Editing a nanobody against a DUF5659 domain-containing protein

The surface this nanobody covers is a patch of strands and neighbouring loops, where aromatic side chains mix with positively charged ones. It belongs to a DUF5659 domain-containing protein from Eubacteriales. All structures and outcomes here come from prediction, not measurement.

Target sequence: MGNSKYFYCYSYKLMCFLKSYGFRYVFKGKNSNSKSTYYAFKKSVDLDNVIILWNTIKYKLKEHKE

Starting nanobody: QVQLVESGGGLAKPGGSLRLSCVATGTTNSIGLMGWYRQAPGKDRELVAEIDDDGDTDYADSVKGRFTISRDDAKNAVYLQMSDLKSEDTAVYYCNIYVETSRDGEIDLEEYWGQGTRVTVSS

Modelled complex:
Amino acid sequence: MGNSKYFYCYSYKLMCFLKSYGFRYVFKGKNSNSKSTYYAFKKSVDLDNVIILWNTIKYKLKEHKE
Amino acid sequence: QVQLVESGGGLAKPGGSLRLSCVATGTTNSIGLMGWYRQAPGKDRELVAEIDDDGDTDYADSVKGRFTISRDDAKNAVYLQMSDLKSEDTAVYYCNIYVETSRDGEIDLEEYWGQGTRVTVSS
Repeated sequence: MGNSKYFYCYSYKLMCFLKSYGFRYVFKGKNSNSKSTYYAFKKSVDLDNVIILWNTIKYKLKEHKE
Repeated sequence: QVQLVESGGGLAKPGGSLRLSCVATGTTNSIGLMGWYRQAPGKDRELVAEIDDDGDTDYADSVKGRFTISRDDAKNAVYLQMSDLKSEDTAVYYCNIYVETSRDGEIDLEEYWGQGTRVTVSS
């Protein structure tokens, strides 16, 4: 659902990337079904923009390896 | 019902010390990020210090080296030790916490704020 106040990040690398841009997770937990660790960040436009940047960088790095 | 009980505010002289306490009651759920904010007259509320559930801290530049945040998860408490107080530290201080509130397997969080405790630093 797109109504949550929080972005639940399951990627340790993305979490570190967000932290380097000054974002801080408000809770670290485990998903009871998957047992995966997640990091909850408050949603914001700025957070969304940095996630887009992350995905763009990942895509460009895959292209460069060709 | 989660309630935050703040204490430890009051009047101090420049160079003095105070210790603020905030205790969360009404939950046995895990508590995530805990923090202290302050609001001086005519100013916006600003972050003072925060501590996450791994014990990592962050401080406003204006209080670094003078204030120390700590937490006691057995008591669901967060503390702010304030030393070398300055008149600029005069404000109402608010405790802020995040509590895990998962329902029916769906992960969710709730944010809670204390009602505030006044700190006055005057010569």

Numbering runs sequentially along each chain, without an antibody scheme. Edits are always in the binder, and each variant is compared with the template, the best design so far.

Q: What does D56R/E111W do?

A: The variant ranks far worse. In the template, D56 in CDR2 forms a salt bridge with target K19, and E111 in CDR3 forms one with target K42. The variant cannot be placed reliably, plausibly because it loses both acids and brings a positive charge to a basic surface.

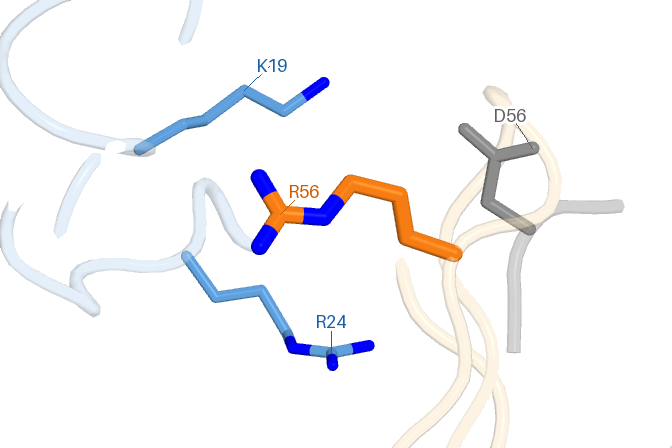
D56R, with the old side chain in gray, the new one in orange and target K19 and R24 in blue. Throughout, dashed lines are the polar contacts of just the one model drawn; the text counts only contacts that most of the models share.

Q: How does Y98N/L109I in CDR3 fare?

A: It ranks worse. Binder Y98 lies against target Y6 and V26, and L109 against target Y6 and F27. The new pose is uncertain. Losing the ring, moving the aliphatic branch, or both may loosen this hydrophobic patch.

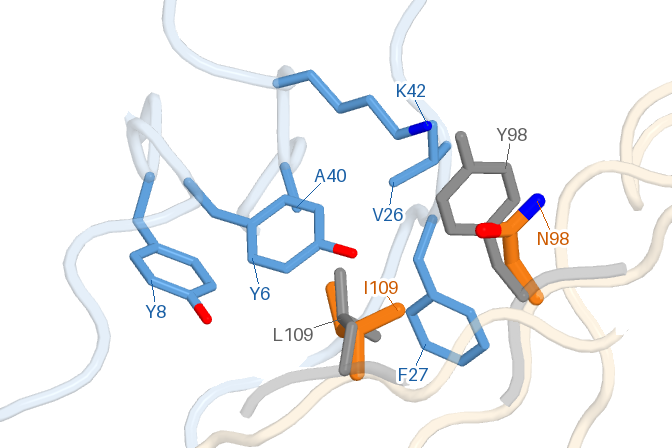
Y98N/L109I with target Y6, V26 and F27.

Q: What about D54N/L109Q?

A: This pair ranks far worse, with no dependable pose. It neutralizes CDR2's D54, which pairs with target K28, and puts a polar amide where L109 meets aromatic rings. Either could be responsible.

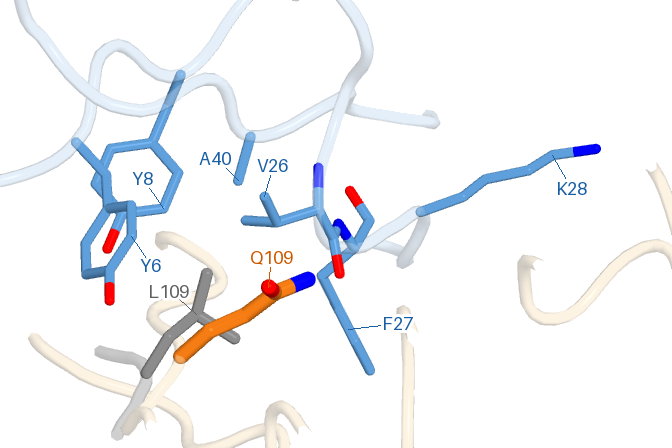
L109Q laid onto the template's pose, near target Y6 and F27.

Q: How does D53N/I107R compare?

A: It ranks about the same, and the template stays. In CDR2, D53 only grazes the target, whereas N53 rests on target F27 and hydrogen bonds to the K28 backbone. In CDR3, R107 trades isoleucine's contacts with target Y8 and Y38 for F27. The pose shifts and binder D52 loses its salt bridge to target R24, so gains and losses may cancel.

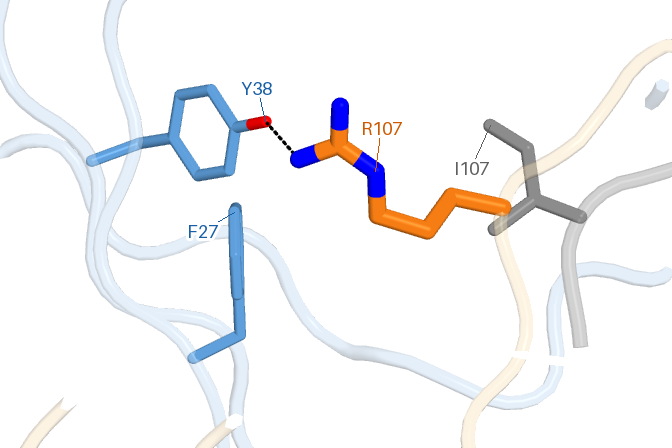
I107R with target F27 and Y38, the old binder laid onto the new pose.

Q: What comes of L33W/T57A?

A: The result ranks worse. L33 in CDR1 touches target R24 and V26 and bonds backbone to backbone with V26, while T57 in CDR2 hardly reaches target R24. No clear pose emerges. Tryptophan may be too bulky, though its effect is not isolated.

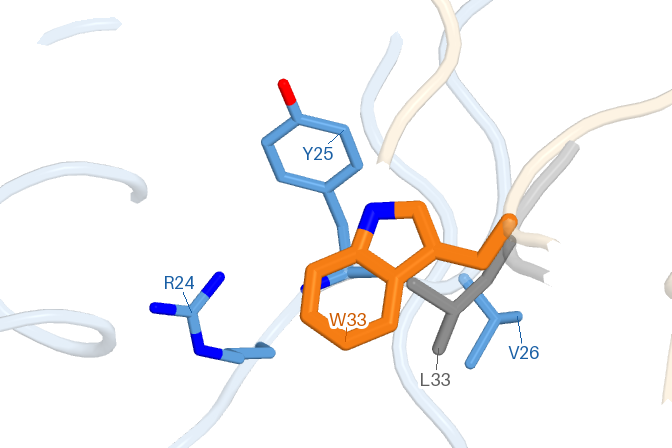
L33W beside target R24, Y25 and V26.

Q: What does E50N/E106Q do?

A: It ranks better and becomes the template. E50 in CDR2 gives up a salt bridge to target R24, but binder D58 gains one and D52 settles against that arginine. Neither new residue contacts the target steadily, nor does the old E106 in CDR3. Fewer crowded acids around target R24 might help, but neither edit can be credited alone.

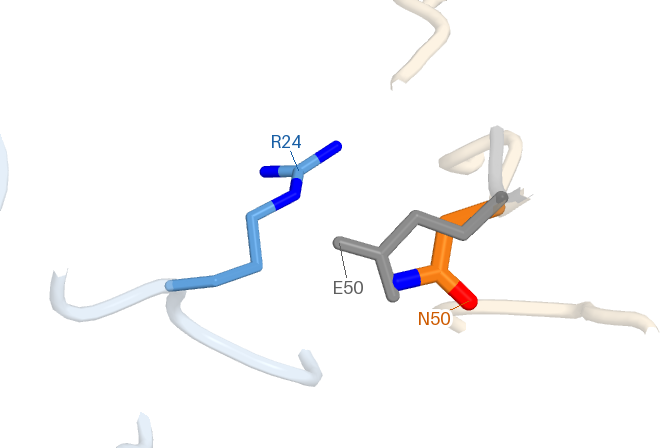
E50N with target R24.

Q: How does L33Y fare?

A: It ranks far worse, and the model finds no reliable placement. Leucine sits where the two backbones meet at target V26, and a rigid ring probably fits poorly there.

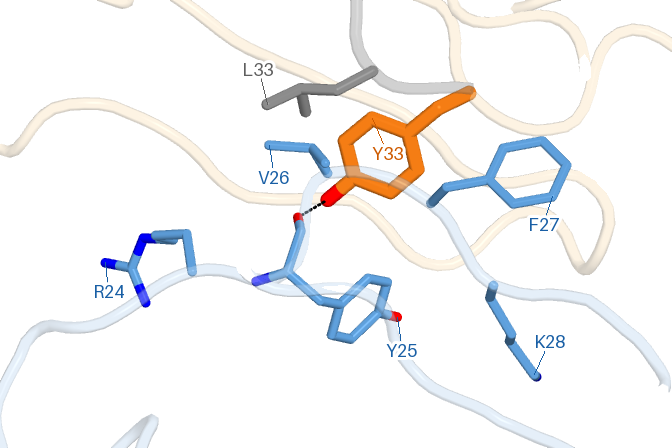
L33Y alongside target R24 through K28.

Q: Where does D58W/E100L land?

A: It ranks worse. W58 in CDR2 only brushes target R24, losing aspartate's salt bridge, although binder N50 picks up contact with that arginine. Position 100 in CDR3 leans on target F27 both before and after. The lost charge pair is a possible cause.

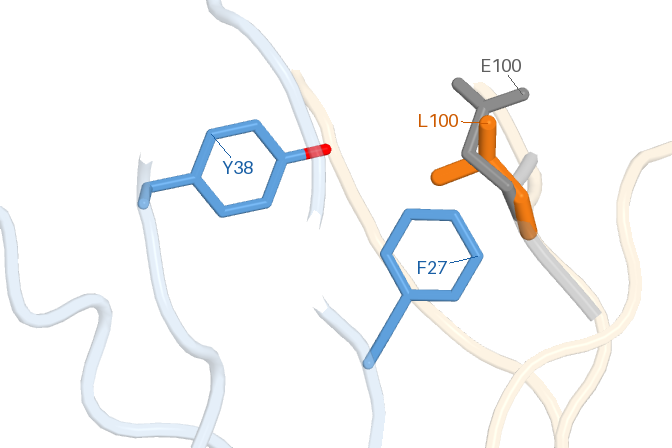
E100L with target F27 and Y38.

Q: What happens with D54N/D56N?

A: The variant ranks far worse and has no trustworthy pose. In this template D54 pairs with target K28, while D56 just skims target R24. Amides keep roughly the same shape, which suggests that charge matters at one or both positions.

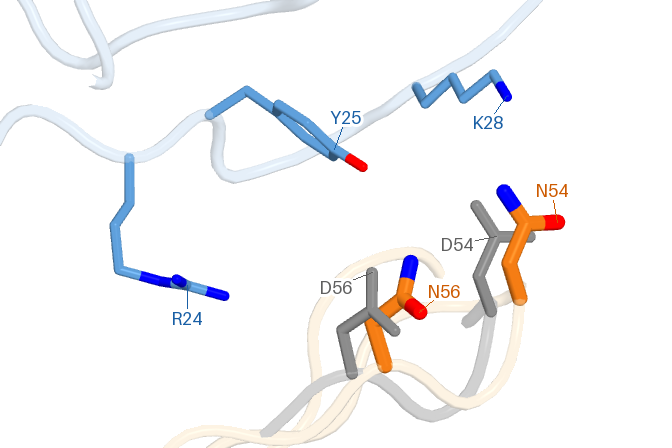
D54N/D56N with target R24, Y25 and K28.

Q: And L109F?

A: Phenylalanine ranks far worse. Leucine nestles against target Y6 and F27, but the variant's contacts cannot be established. Hydrophobicity alone seems insufficient, and shape probably matters too.

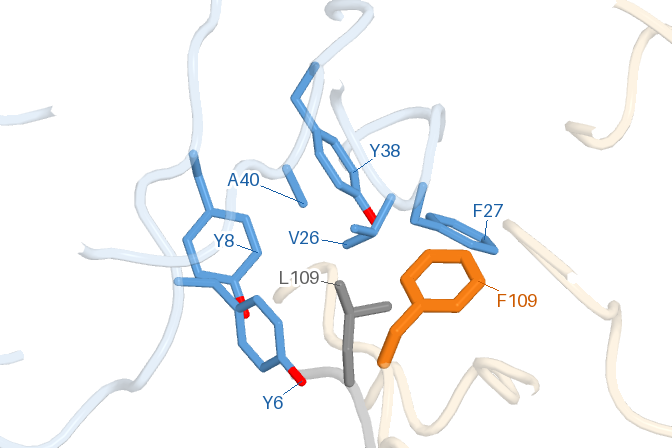
L109F laid onto the template's pose, near target Y6, Y8 and F27.

Q: What does L33R change?

A: It ranks worse. R33 keeps the backbone bond and packing with target V26 but loses leucine's contact with target R24, as does binder D52 its packing there. Repulsion between the arginines may outweigh the polar contacts gained elsewhere.

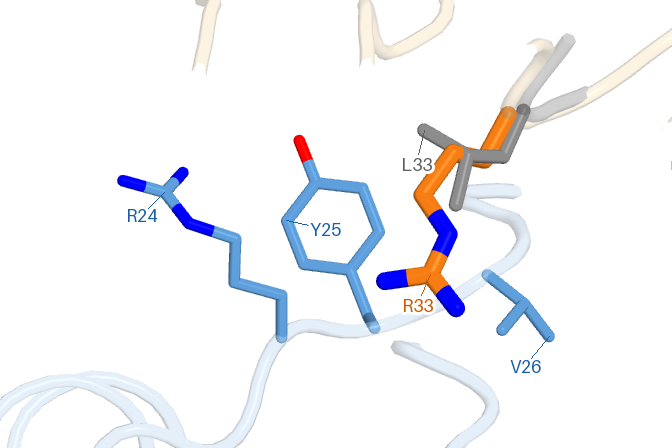
L33R with target R24, Y25 and V26.

Q: How does I107F compare?

A: It ranks far worse. I107 fits against target Y8, N31 and Y38 and makes a backbone hydrogen bond to Y8. The variant's pose is unresolved, perhaps because a stiff ring obstructs that close approach.

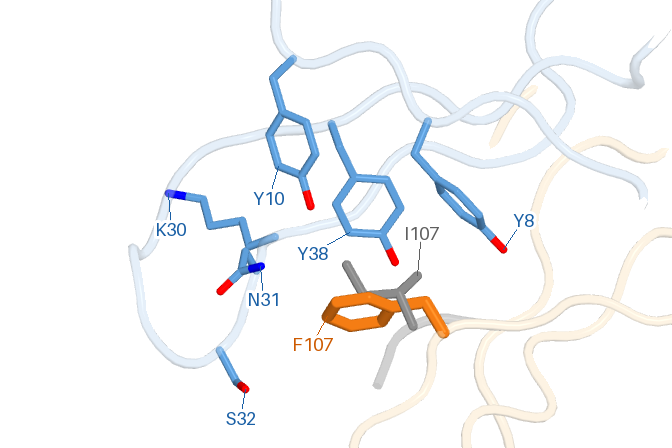
I107F among target Y8, N31 and Y38.

Q: What follows from D54F/G105L?

A: Together they rank far worse, without a convincing pose. The acid facing target K28 disappears, and CDR3 gains bulk where G105 lightly touches target S32 and N33. Lost charge and a hindered loop are both possible explanations.

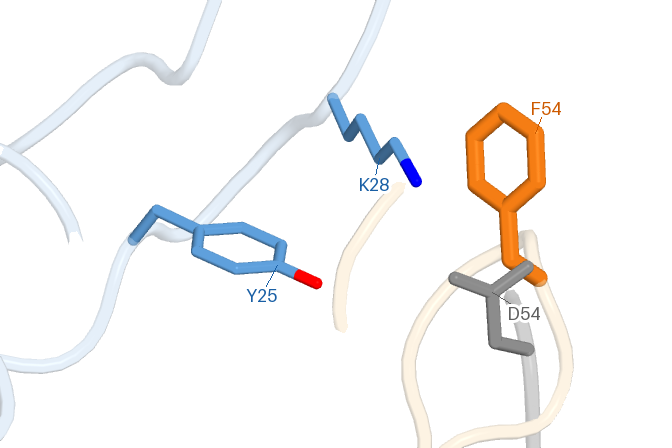
D54F with target Y25 and K28.

Q: What about D52N?

A: The amide ranks worse. In CDR2, D52 lies against target R24 and forms a salt bridge with it, whereas N52 touches and hydrogen bonds to target Y25. Binder D58 also loses its bridge to target R24. New polar contacts from neighbouring residues apparently fail to compensate.

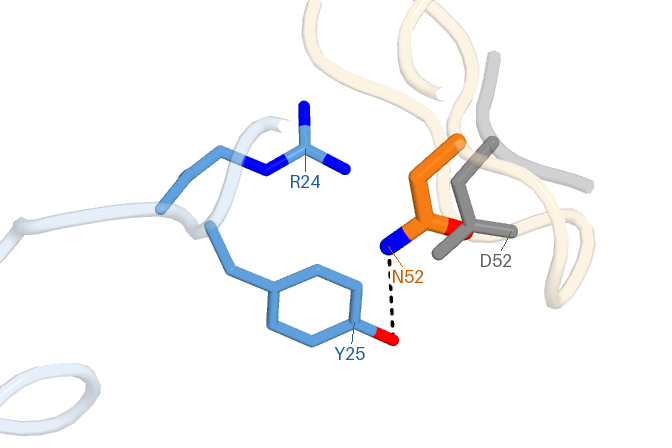
D52N with target R24 and Y25.

Q: How does D56N/L109E fare?

A: This variant ranks far worse and cannot be positioned with confidence. Binder D56 has little contact to lose, while L109 covers target Y6 and F27. Burying an acid against those rings is likely costly, though the edits are not separated.

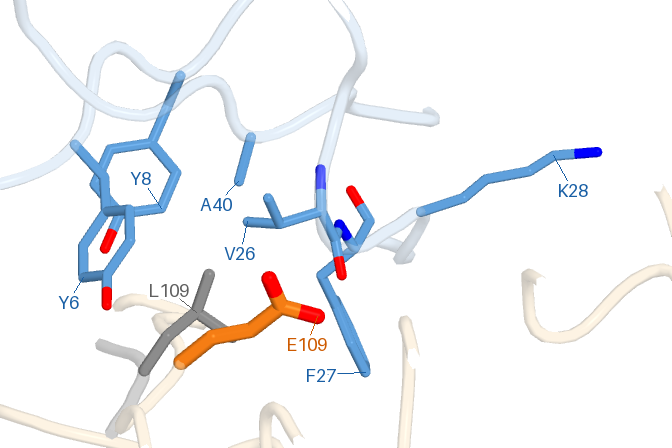
L109E laid onto the template's pose, near target Y6, V26 and F27.

Q: What happens with I107G?

A: Glycine ranks better and is carried into the template. Isoleucine's packing disappears, but the backbone at 107 now hydrogen bonds to target Y38 as well as Y8. Binder R103 and G105 gain backbone hydrogen bonds with target S32. Removing the side chain appears to let CDR3 lie closer.

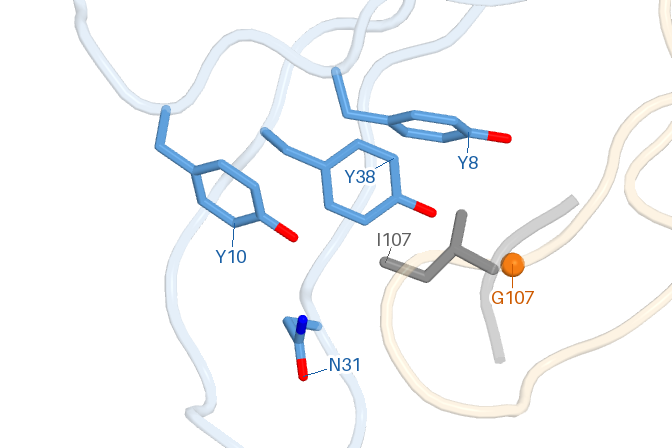
I107G among target Y8, N31 and Y38.

Q: Where does D52T land?

A: It ranks far worse, leaving the pose in doubt. In the template, D52 forms a salt bridge with target R24 and a hydrogen bond with Y25. Threonine cannot supply the charge, and seemingly nothing in this variant makes up for it.

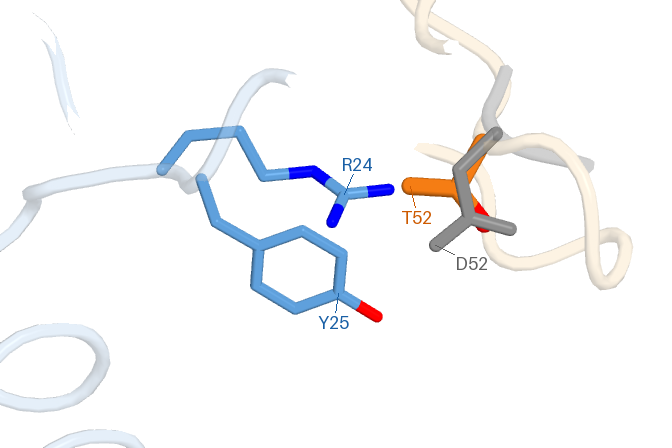
D52T laid onto the template's pose, with target R24 and Y25.

Q: What does D52T/D53N do?

A: The pair ranks far better and becomes the template. T52 rests on target Y25 in place of the R24 bridge. Where D53 scarcely meets target K28, N53 bonds to its backbone and lies against F27. Binder N50 gains a hydrogen bond to target R24, and D54 gains one to target Y25. Since D52T alone ranks far worse, D53N makes the difference in this background, perhaps by anchoring a rearranged CDR2. D53N by itself is untested.

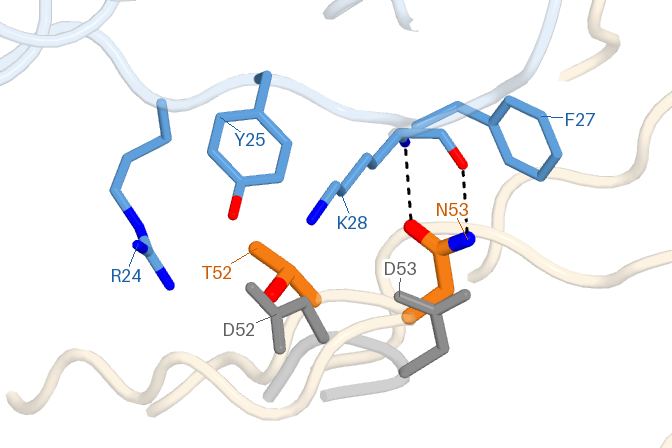
D52T/D53N with target R24, Y25, F27 and K28.

The best design overall carries E50N/D52T/D53N/E106Q/I107G. It ranks far better than the start, and its interface is predicted with confidence.

Final sequence: QVQLVESGGGLAKPGGSLRLSCVATGTTNSIGLMGWYRQAPGKDRELVANITNDGDTDYADSVKGRFTISRDDAKNAVYLQMSDLKSEDTAVYYCNIYVETSRDGQGDLEEYWGQGTRVTVSS

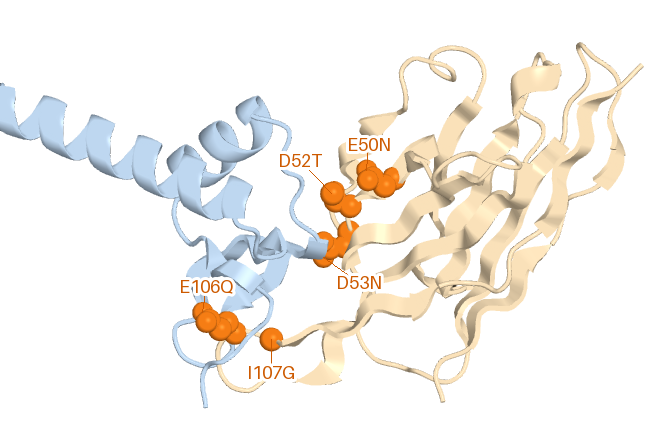
The final complex, with the target pale blue, the binder pale orange and side chains that differ from the start as orange spheres.

Against this target, the predictions favor leucine at binder positions 33 and 109, the first on target V26 and the second on target Y6 and F27. Every variant that replaces either ranks worse or far worse. They also favor keeping the acids D54, D56 and E111 opposite target K28, K19 and K42, although that evidence comes from paired edits.

Not every acid is needed. The predictions favor asparagine at 53, reaching the target's K28 backbone, together with threonine at 52, and they favor the amides N50 and Q106 as a pair. At 107 they prefer glycine, with the CDR3 backbone bonding to target Y8, S32 and Y38. They argue against aromatic rings at 33, 107 or 109, arginine at 33, polar residues at 109, and removing the charge at 52 on its own.